# Nanobody design against an autophagy-related protein

The target is an autophagy-related protein: MAKSSFKMEHPLERRQAEAARIREKYPDRIPVIVERAEKSDVPEIDKKKYLVPADLTVGQFVYVVRKRIKLSPEKAIFIFVKNMLPPTAAIMSGVYEEYKDEDGFLYMSYSGENTFGMMI

Starting nanobody, numbered sequentially along the chain: QVQLQESGGGLVQAGGSLRLSCATSTHLSNFQFVAWFRQAPGKEREFVAVLLTGYNRTDYANSVKNRFTISRDNAKNTVYLQMNSLKPEDTAVYYCAALLMGIPITGDLDNANWGQGTQVTVSS

Folding the sequences together gives this model.
Amino acid sequence: MAKSSFKMEHPLERRQAEAARIREKYPDRIPVIVERAEKSDVPEIDKKKYLVPADLTVGQFVYVVRKRIKLSPEKAIFIFVKNMLPPTAAIMSGVYEEYKDEDGFLYMSYSGENTFGMMI
Amino acid sequence: QVQLQESGGGLVQAGGSLRLSCATSTHLSNFQFVAWFRQAPGKEREFVAVLLTGYNRTDYANSVKNRFTISRDNAKNTVYLQMNSLKPEDTAVYYCAALLMGIPITGDLDNANWGQGTQVTVSS
């Protein structure tokens, strides 16, 4: 099921400490965990943890994820936070402040275009 | 108080076409998505098509791919379902559902706004 493998592999106290350290050392960056949504047919991302510029838009971050997974140009992905699709024009720092996890990371998942109907 | 109203249903012969409309009381950009579902008598509600309004992308149930097309008119706050090559098995009440920004997606879409439905009947 759609459980964060990062959360399963790392105890809460360790995750909290790492997010706090990142925020202290890099105050203009936000710590993001990116994972593939369950049952998606797009490639799995090889690195899950990102320090994202606070002023980056969601749409720009989608582009970063596309490049990381080497997705074919004709395919699209969608990025979710807390089971919601944030607007592509939204600023990542705003998304972070509203939806960050109790551990201080922002958790996002991605899926391919041909699986959205199965989610609903 | 978002309101959705479907229209355009009716009786049509197999092979025919209909266009359904889902008029909303607010700008379409206020929704994460607008979707069409259908329910035939004695069957569970099933997904038909969805428009991801922020991404301007679409998805379809396999049973309607290449026959149905979902589209939008932002000026009219309206989403359309063009239904071509209709079959008797497409007979159902068609509902539109729209989920406002900031509201979590649930499997039942209990938090979405739903229309009242429009009947589509395809005769052989």
């Amino acid at each position: 099921m759609a459980k964060s493998s990062f959360k399963m592999e790392h105890p809460l106290e360790r995750r909290q400490a790492e997010a706090a350290r990142i925020r202290e050392k890099y105050p203009d960056r936000i710590p993001v965990i990116v994972e593939r949504a369950e049952k998606s047919d797009v490639p799995e991302i090889d690195k899950k943890k990102y320090l994202v510029p606070a002023d980056l838009t969601v749409g720009q971050f989608v582009y970063v994820v596309r490049k990381r997974i080497k997705l074919s140009p004709e395919k699209a992905i969608f990025i979710f936070v807390k089971n919601m699709l944030p607007p592509t024009a939204a600023i990542m720092s705003g998304v972070y402040e509203e939806y960050k996890d109790e551990d201080g990371f922002l958790y996002m998942s991605y899926s391919g275009e041909n699986t959205f109907g199965m989610m609903i | 108080q978002v309101q959705l109203q479907e229209s355009g249903g009716g009786l049509v012969q197999a092979g025919g076409s209909l266009r359904l409309s889902c008029a909303t009381s607010t700008h379409l950009s206020n929704f994460q998505f607008v979707a069409w579902f259908r329910q035939a008598p004695g069957k569970e509600r099933e997904f038909v098509a969805v428009l991801l309004t922020g991404y301007n992308r679409t998805d379809y149930a396999n049973s309607v791919k290449n026959r149905f097309t979902i589209s939008r008119d932002n000026a009219k706050n309206t989403v359309y379902l063009q239904m071509n090559s209709l079959k008797p098995e497409d007979t159902a009440v068609y509902y539109c559902a729209a989920l406002l920004m900031g509201i979590p997606i649930t499997g039942d879409l209990d938090n979405a706004n739903w229309g009242q439905g429009t009947q589509v009947t395809v005769s052989s």

All structures and changes in binding described here are computed predictions, not measurements.

## Candidate 1: P104F

The starting design is the current lead. Its P104, in CDR3, only brushes target residues K82, N83 and M84. With P104F, predicted affinity falls. The model cannot place this candidate reliably, so its contacts are unknown. Proline restricts the backbone, and its role may be to shape the loop.

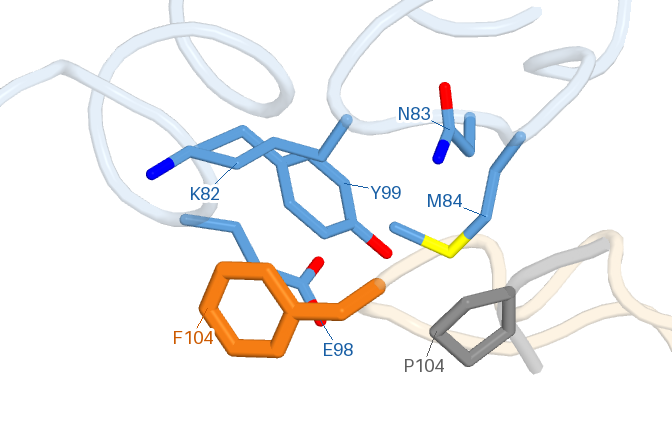
P104F near target K82, N83 and M84, with the old side chain gray, the new one orange and target residues blue. In every panel, a dashed line is a polar contact in that particular model; the description keeps to bonds found in a majority of the models.

## Candidate 2: P104V

P104V puts a smaller hydrophobic residue at the same lightly touching position. Predicted affinity is again lower, and the binding orientation is uncertain. Since valine is close to proline in size, excess bulk is unlikely to explain both results.

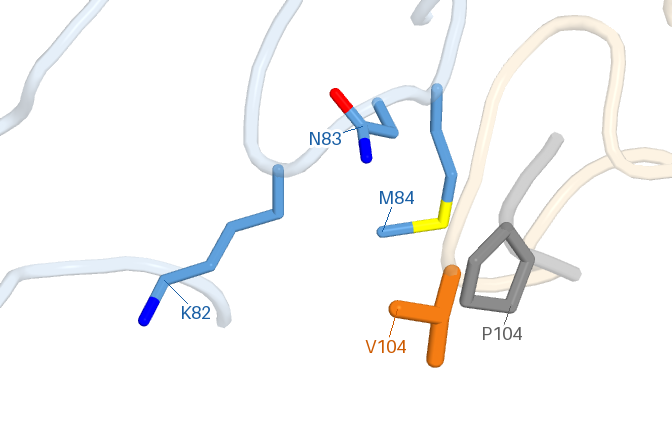
P104V beside target K82, N83 and M84.

## Candidate 3: Y55E/I103R

The binder's Y55, in CDR2, rests against target F78, L85 and T88 and hydrogen-bonds to the I79 backbone. I103, in CDR3, grazes target M84. Y55E/I103R is predicted to diminish binding, and no dependable complex emerges. Both replacements bring charge to largely nonpolar contacts, so either could be responsible.

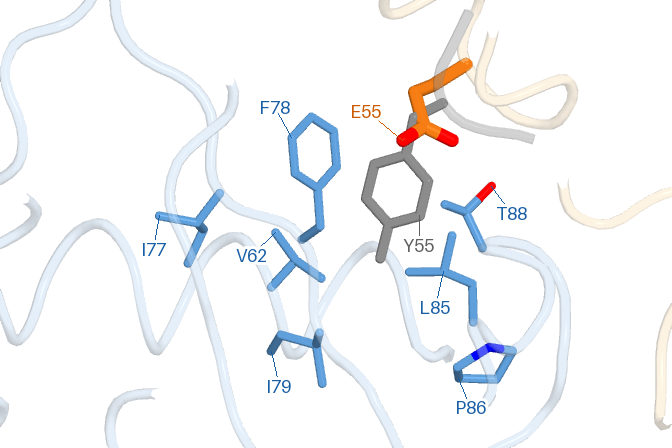
Y55E with target F78, I79, L85 and T88.

## Candidate 4: Y55L

Y55L alone swaps the ring lying on target F78, L85 and T88 for a branched aliphatic group. The result is a predicted loss, with no trustworthy placement. Hydrophobicity alone seems insufficient here: leucine lacks tyrosine's reach, flat face and hydrogen-bonding hydroxyl.

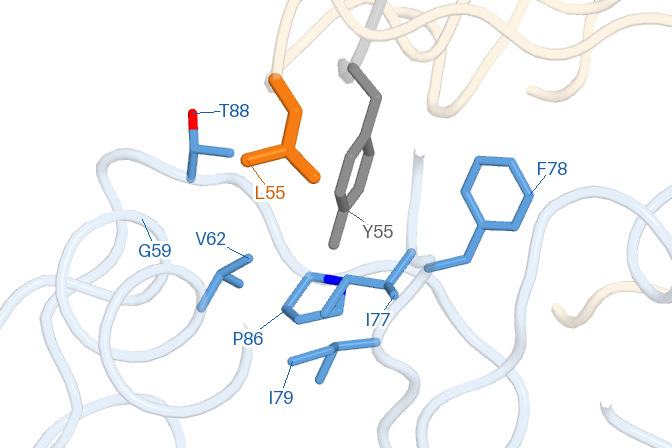
Y55L among target V62, F78, I79 and T88.

## Candidate 5: F33L

F33, in the binder's CDR1, sits against target F116 and I120. Predicted affinity falls with F33L. The docking is too uncertain to show new contacts, but leucine may cover these hydrophobic side chains less fully than an aromatic ring does.

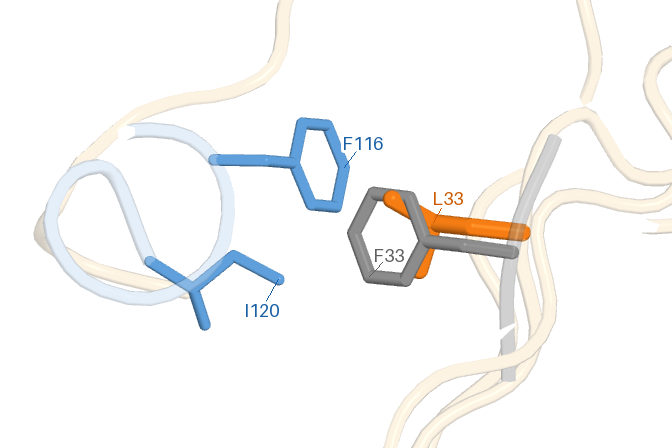
F33L next to target F116 and I120.

## Candidate 6: Q32F/M101D

Q32, in CDR1, contacts target M84 and hydrogen-bonds to the L85 backbone, while M101, in CDR3, leans on target P87. Q32F/M101D gives a predicted loss and an unresolved binding mode. Phenylalanine has no side-chain hydrogen-bonding group, and aspartate puts a charge near a nonpolar ring; their effects cannot be separated.

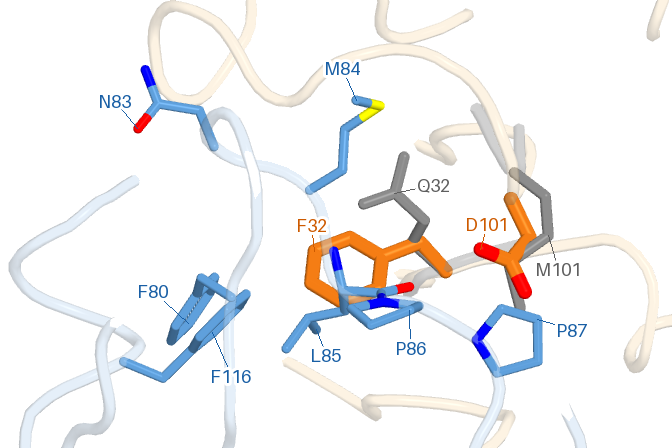
Q32F/M101D with target M84, L85 and P87.

## Candidate 7: Q32S/F33M

Q32S/F33M changes neighboring CDR1 residues, one touching target M84 and L85, the other F116 and I120. Predicted affinity is lower, and the model settles on no convincing arrangement. Serine may be too short to stand in for glutamine, or flexible methionine may be a poor substitute for the ring.

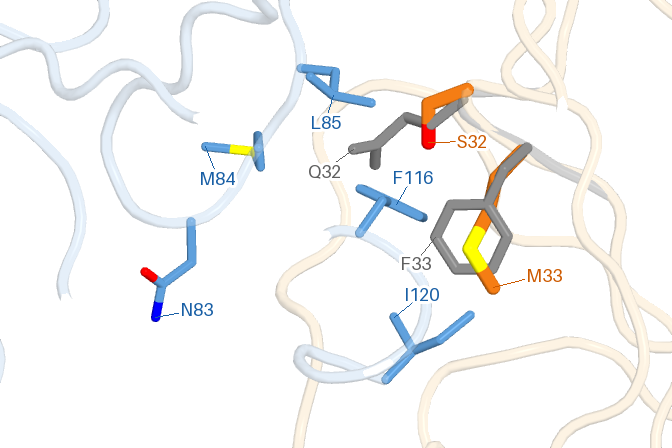
Q32S/F33M near target M84, L85, F116 and I120.

## Candidate 8: P104G/I105V

Next to the lightly touching P104, the binder's I105 nestles against target F80, N83 and F116 and forms a backbone-to-backbone hydrogen bond with N83. P104G/I105V is predicted to diminish binding, with the placement in doubt. Glycine could loosen the loop, while valine offers less hydrophobic surface.

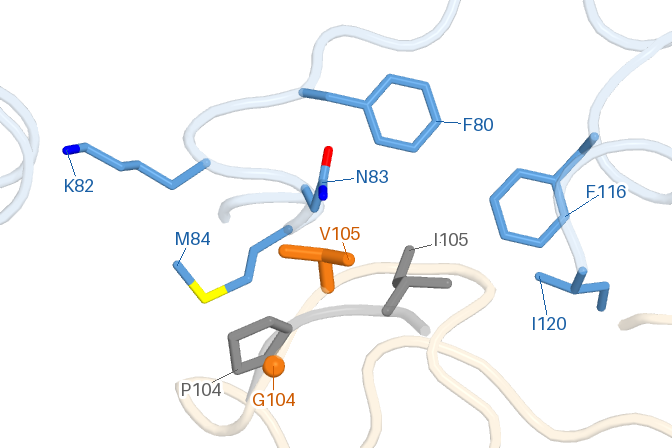
P104G/I105V with target F80, N83, M84 and F116.

## Candidate 9: Y55T/M101S

Y55T/M101S shortens the side chains that meet target F78, L85 and T88, and target P87, respectively. Predicted affinity falls, and no reliable geometry is available. Losing the ring fits the earlier results at position 55, although the serine may contribute too.

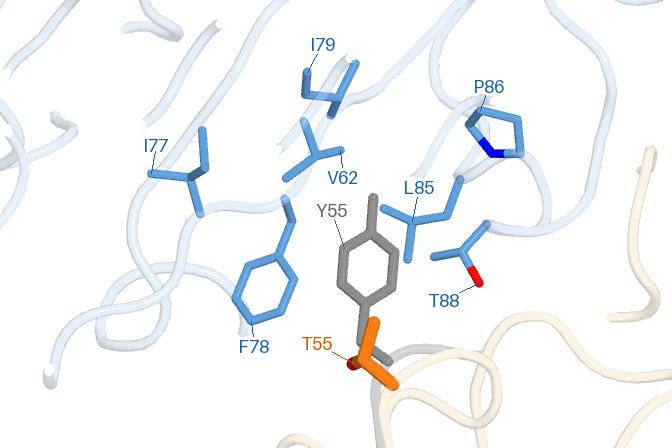
Y55T beside target F78, I79, L85 and T88.

## Candidate 10: L52S/D59E

In CDR2, L52 touches target F78 and F116, and D59 hydrogen-bonds to the backbone of target G117. For L52S/D59E, predicted affinity is lower and the complex is poorly defined. Serine probably leaves the aromatic rings less covered, and the longer glutamate might misplace the hydrogen bond.

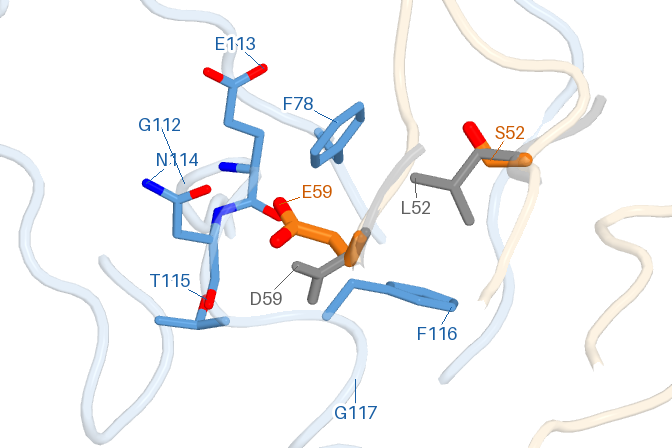
L52S/D59E with target F78, F116 and G117.

## Candidate 11: M101Q

M101Q replaces the methionine resting on target P87 with a polar residue of similar length. Predicted affinity rises, and this becomes the current lead. Q101 keeps the P87 contact, and the binder's Q32 now also packs against target L85. Glutamine may preserve the reach while tolerating solvent better. The shorter aspartate and serine were only tried in pairs, so length remains a tentative explanation.

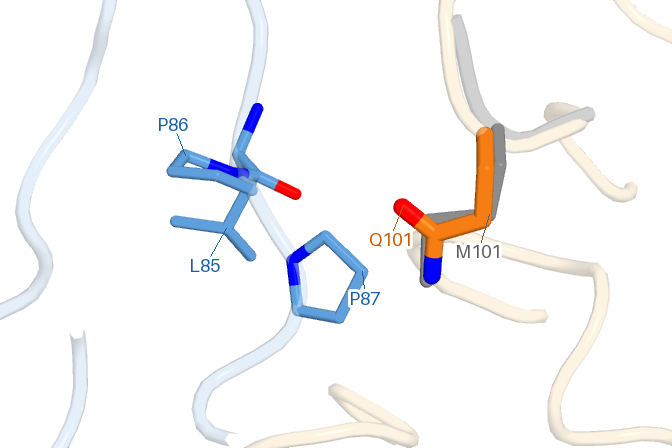
M101Q near target L85, P86 and P87.

## Candidate 12: Q32Y/G102Y

In the current lead, Q32 contacts target M84 and L85 and hydrogen-bonds to the L85 backbone. G102, in CDR3, skims target M84 and Y99. Q32Y/G102Y brings a large predicted loss, without a credible bound structure. Two bulky rings may crowd the area around M84, or the loop may need glycine's backbone freedom.

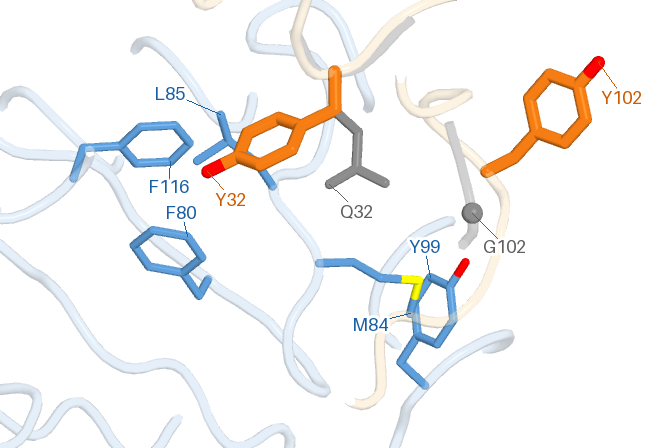
Q32Y/G102Y with target M84, L85 and Y99.

## Candidate 13: T53I/D108N

Neither T53 in CDR2 nor D108 in CDR3 touches the target consistently. T53I/D108N is predicted to boost binding and joins M101Q in the current lead. The new residues make no lasting target contact either, so the contacts do not explain the gain. An effect on loop shape or charge is possible, but neither replacement can be credited alone.

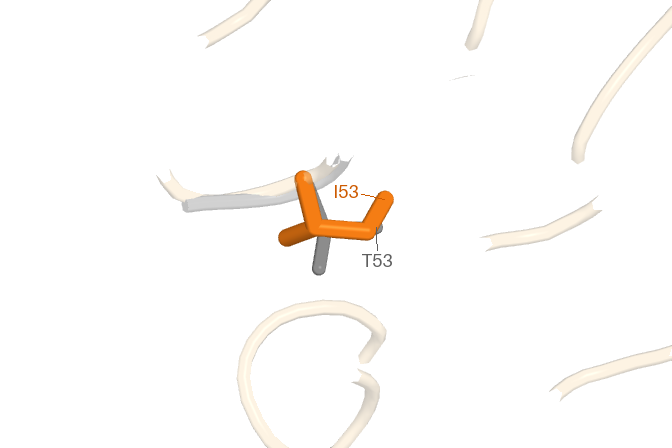
T53I, with no target residue close enough to be drawn.

## Candidate 14: D110G

D110 is another CDR3 residue without a persistent target contact. With D110G, predicted affinity is essentially unchanged, and the current lead keeps its aspartate. Glycine also stays clear of the target, suggesting that this side chain matters little to the interface.

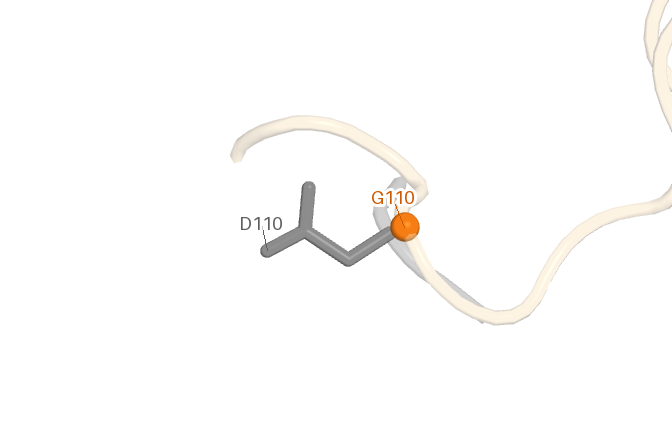
D110G, with no target residue near enough to appear.

## Candidate 15: P104I

In the current lead, P104 packs against target M84. P104I is predicted to diminish binding. Isoleucine only grazes target K82, N83 and M84, and the binder's L52 loses a contact with target L85. Together with the phenylalanine and valine results, this suggests that proline supplies a loop geometry that other hydrophobic residues do not.

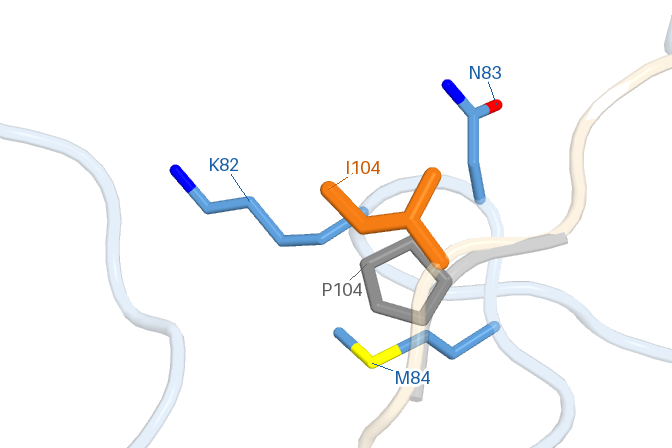
P104I alongside target K82, N83 and M84.

## Candidate 16: Y55W

Y55 now lies against target V62, F78 and T88 and hydrogen-bonds to the I79 backbone. Predicted affinity is higher with Y55W, which is carried forward.

Tryptophan retains V62, F78 and T88, adds packing against I79 and L85, and hydrogen-bonds to the P86 backbone instead. The binder's G54 gains a backbone hydrogen bond with target T88, and I105 reaches target M119. In exchange, binder V50 loses target I120, and binder R57 loses its salt bridge to E113 and its hydrogen bond to the E74 backbone. The broader ring probably fills this site well enough to outweigh those losses, consistent with the lower predicted affinity of every candidate with a smaller residue here.

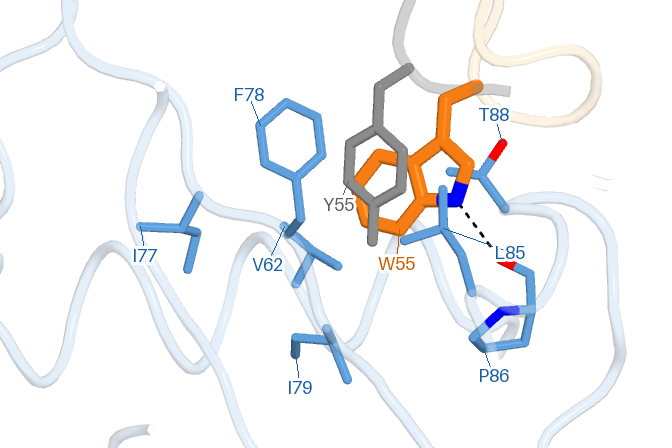
Y55W among target V62, F78, I79, L85, P86 and T88.

## The final design

The best design carries T53I/Y55W/M101Q/D108N. Its predicted affinity is far higher than the starting design's, and its interface is modelled with confidence.

Final sequence: QVQLQESGGGLVQAGGSLRLSCATSTHLSNFQFVAWFRQAPGKEREFVAVLLIGWNRTDYANSVKNRFTISRDNAKNTVYLQMNSLKPEDTAVYYCAALLQGIPITGNLDNANWGQGTQVTVSS

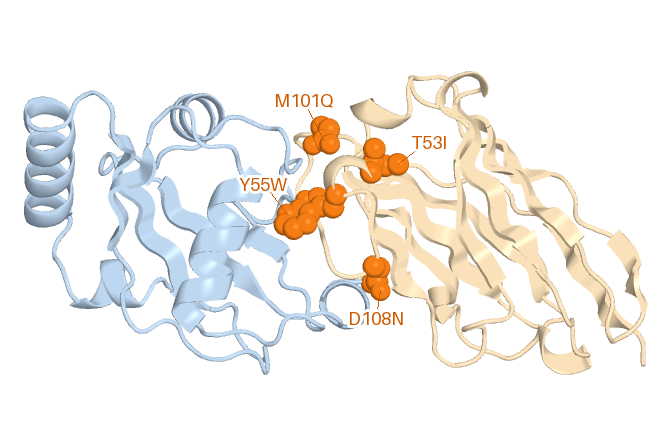
The final complex, with the target pale blue, the binder pale orange and side chains that differ from the start as orange spheres.

## What this target wants

The predictions favor hydrophobic coverage supported by hydrogen bonds to the target's backbone. Binder position 55 wants a large aromatic, with tryptophan the best tried, against target V62, F78, I79, L85 and T88. Around target F116, M119 and I120, the final design keeps nonpolar residues: F33, F37, L52, I105 and L109. Among these, only F33 was replaced on its own, and phenylalanine is favored over leucine.

Along the target's N83 to T88 loop, the binder's I105, Q32, W55 and G54 hydrogen-bond to N83, L85, P86 and T88, respectively. Proline is favored at binder position 104, probably for loop shape. So is glutamine at 101, although its P87 contact is not a firm feature of the final model.

The predictions argue against shrinking the aromatics at 33 and 55, replacing P104, or putting tyrosine at both 32 and 102. Keeping Q32, L52 and I105 is prudent, though that evidence comes only from paired replacements.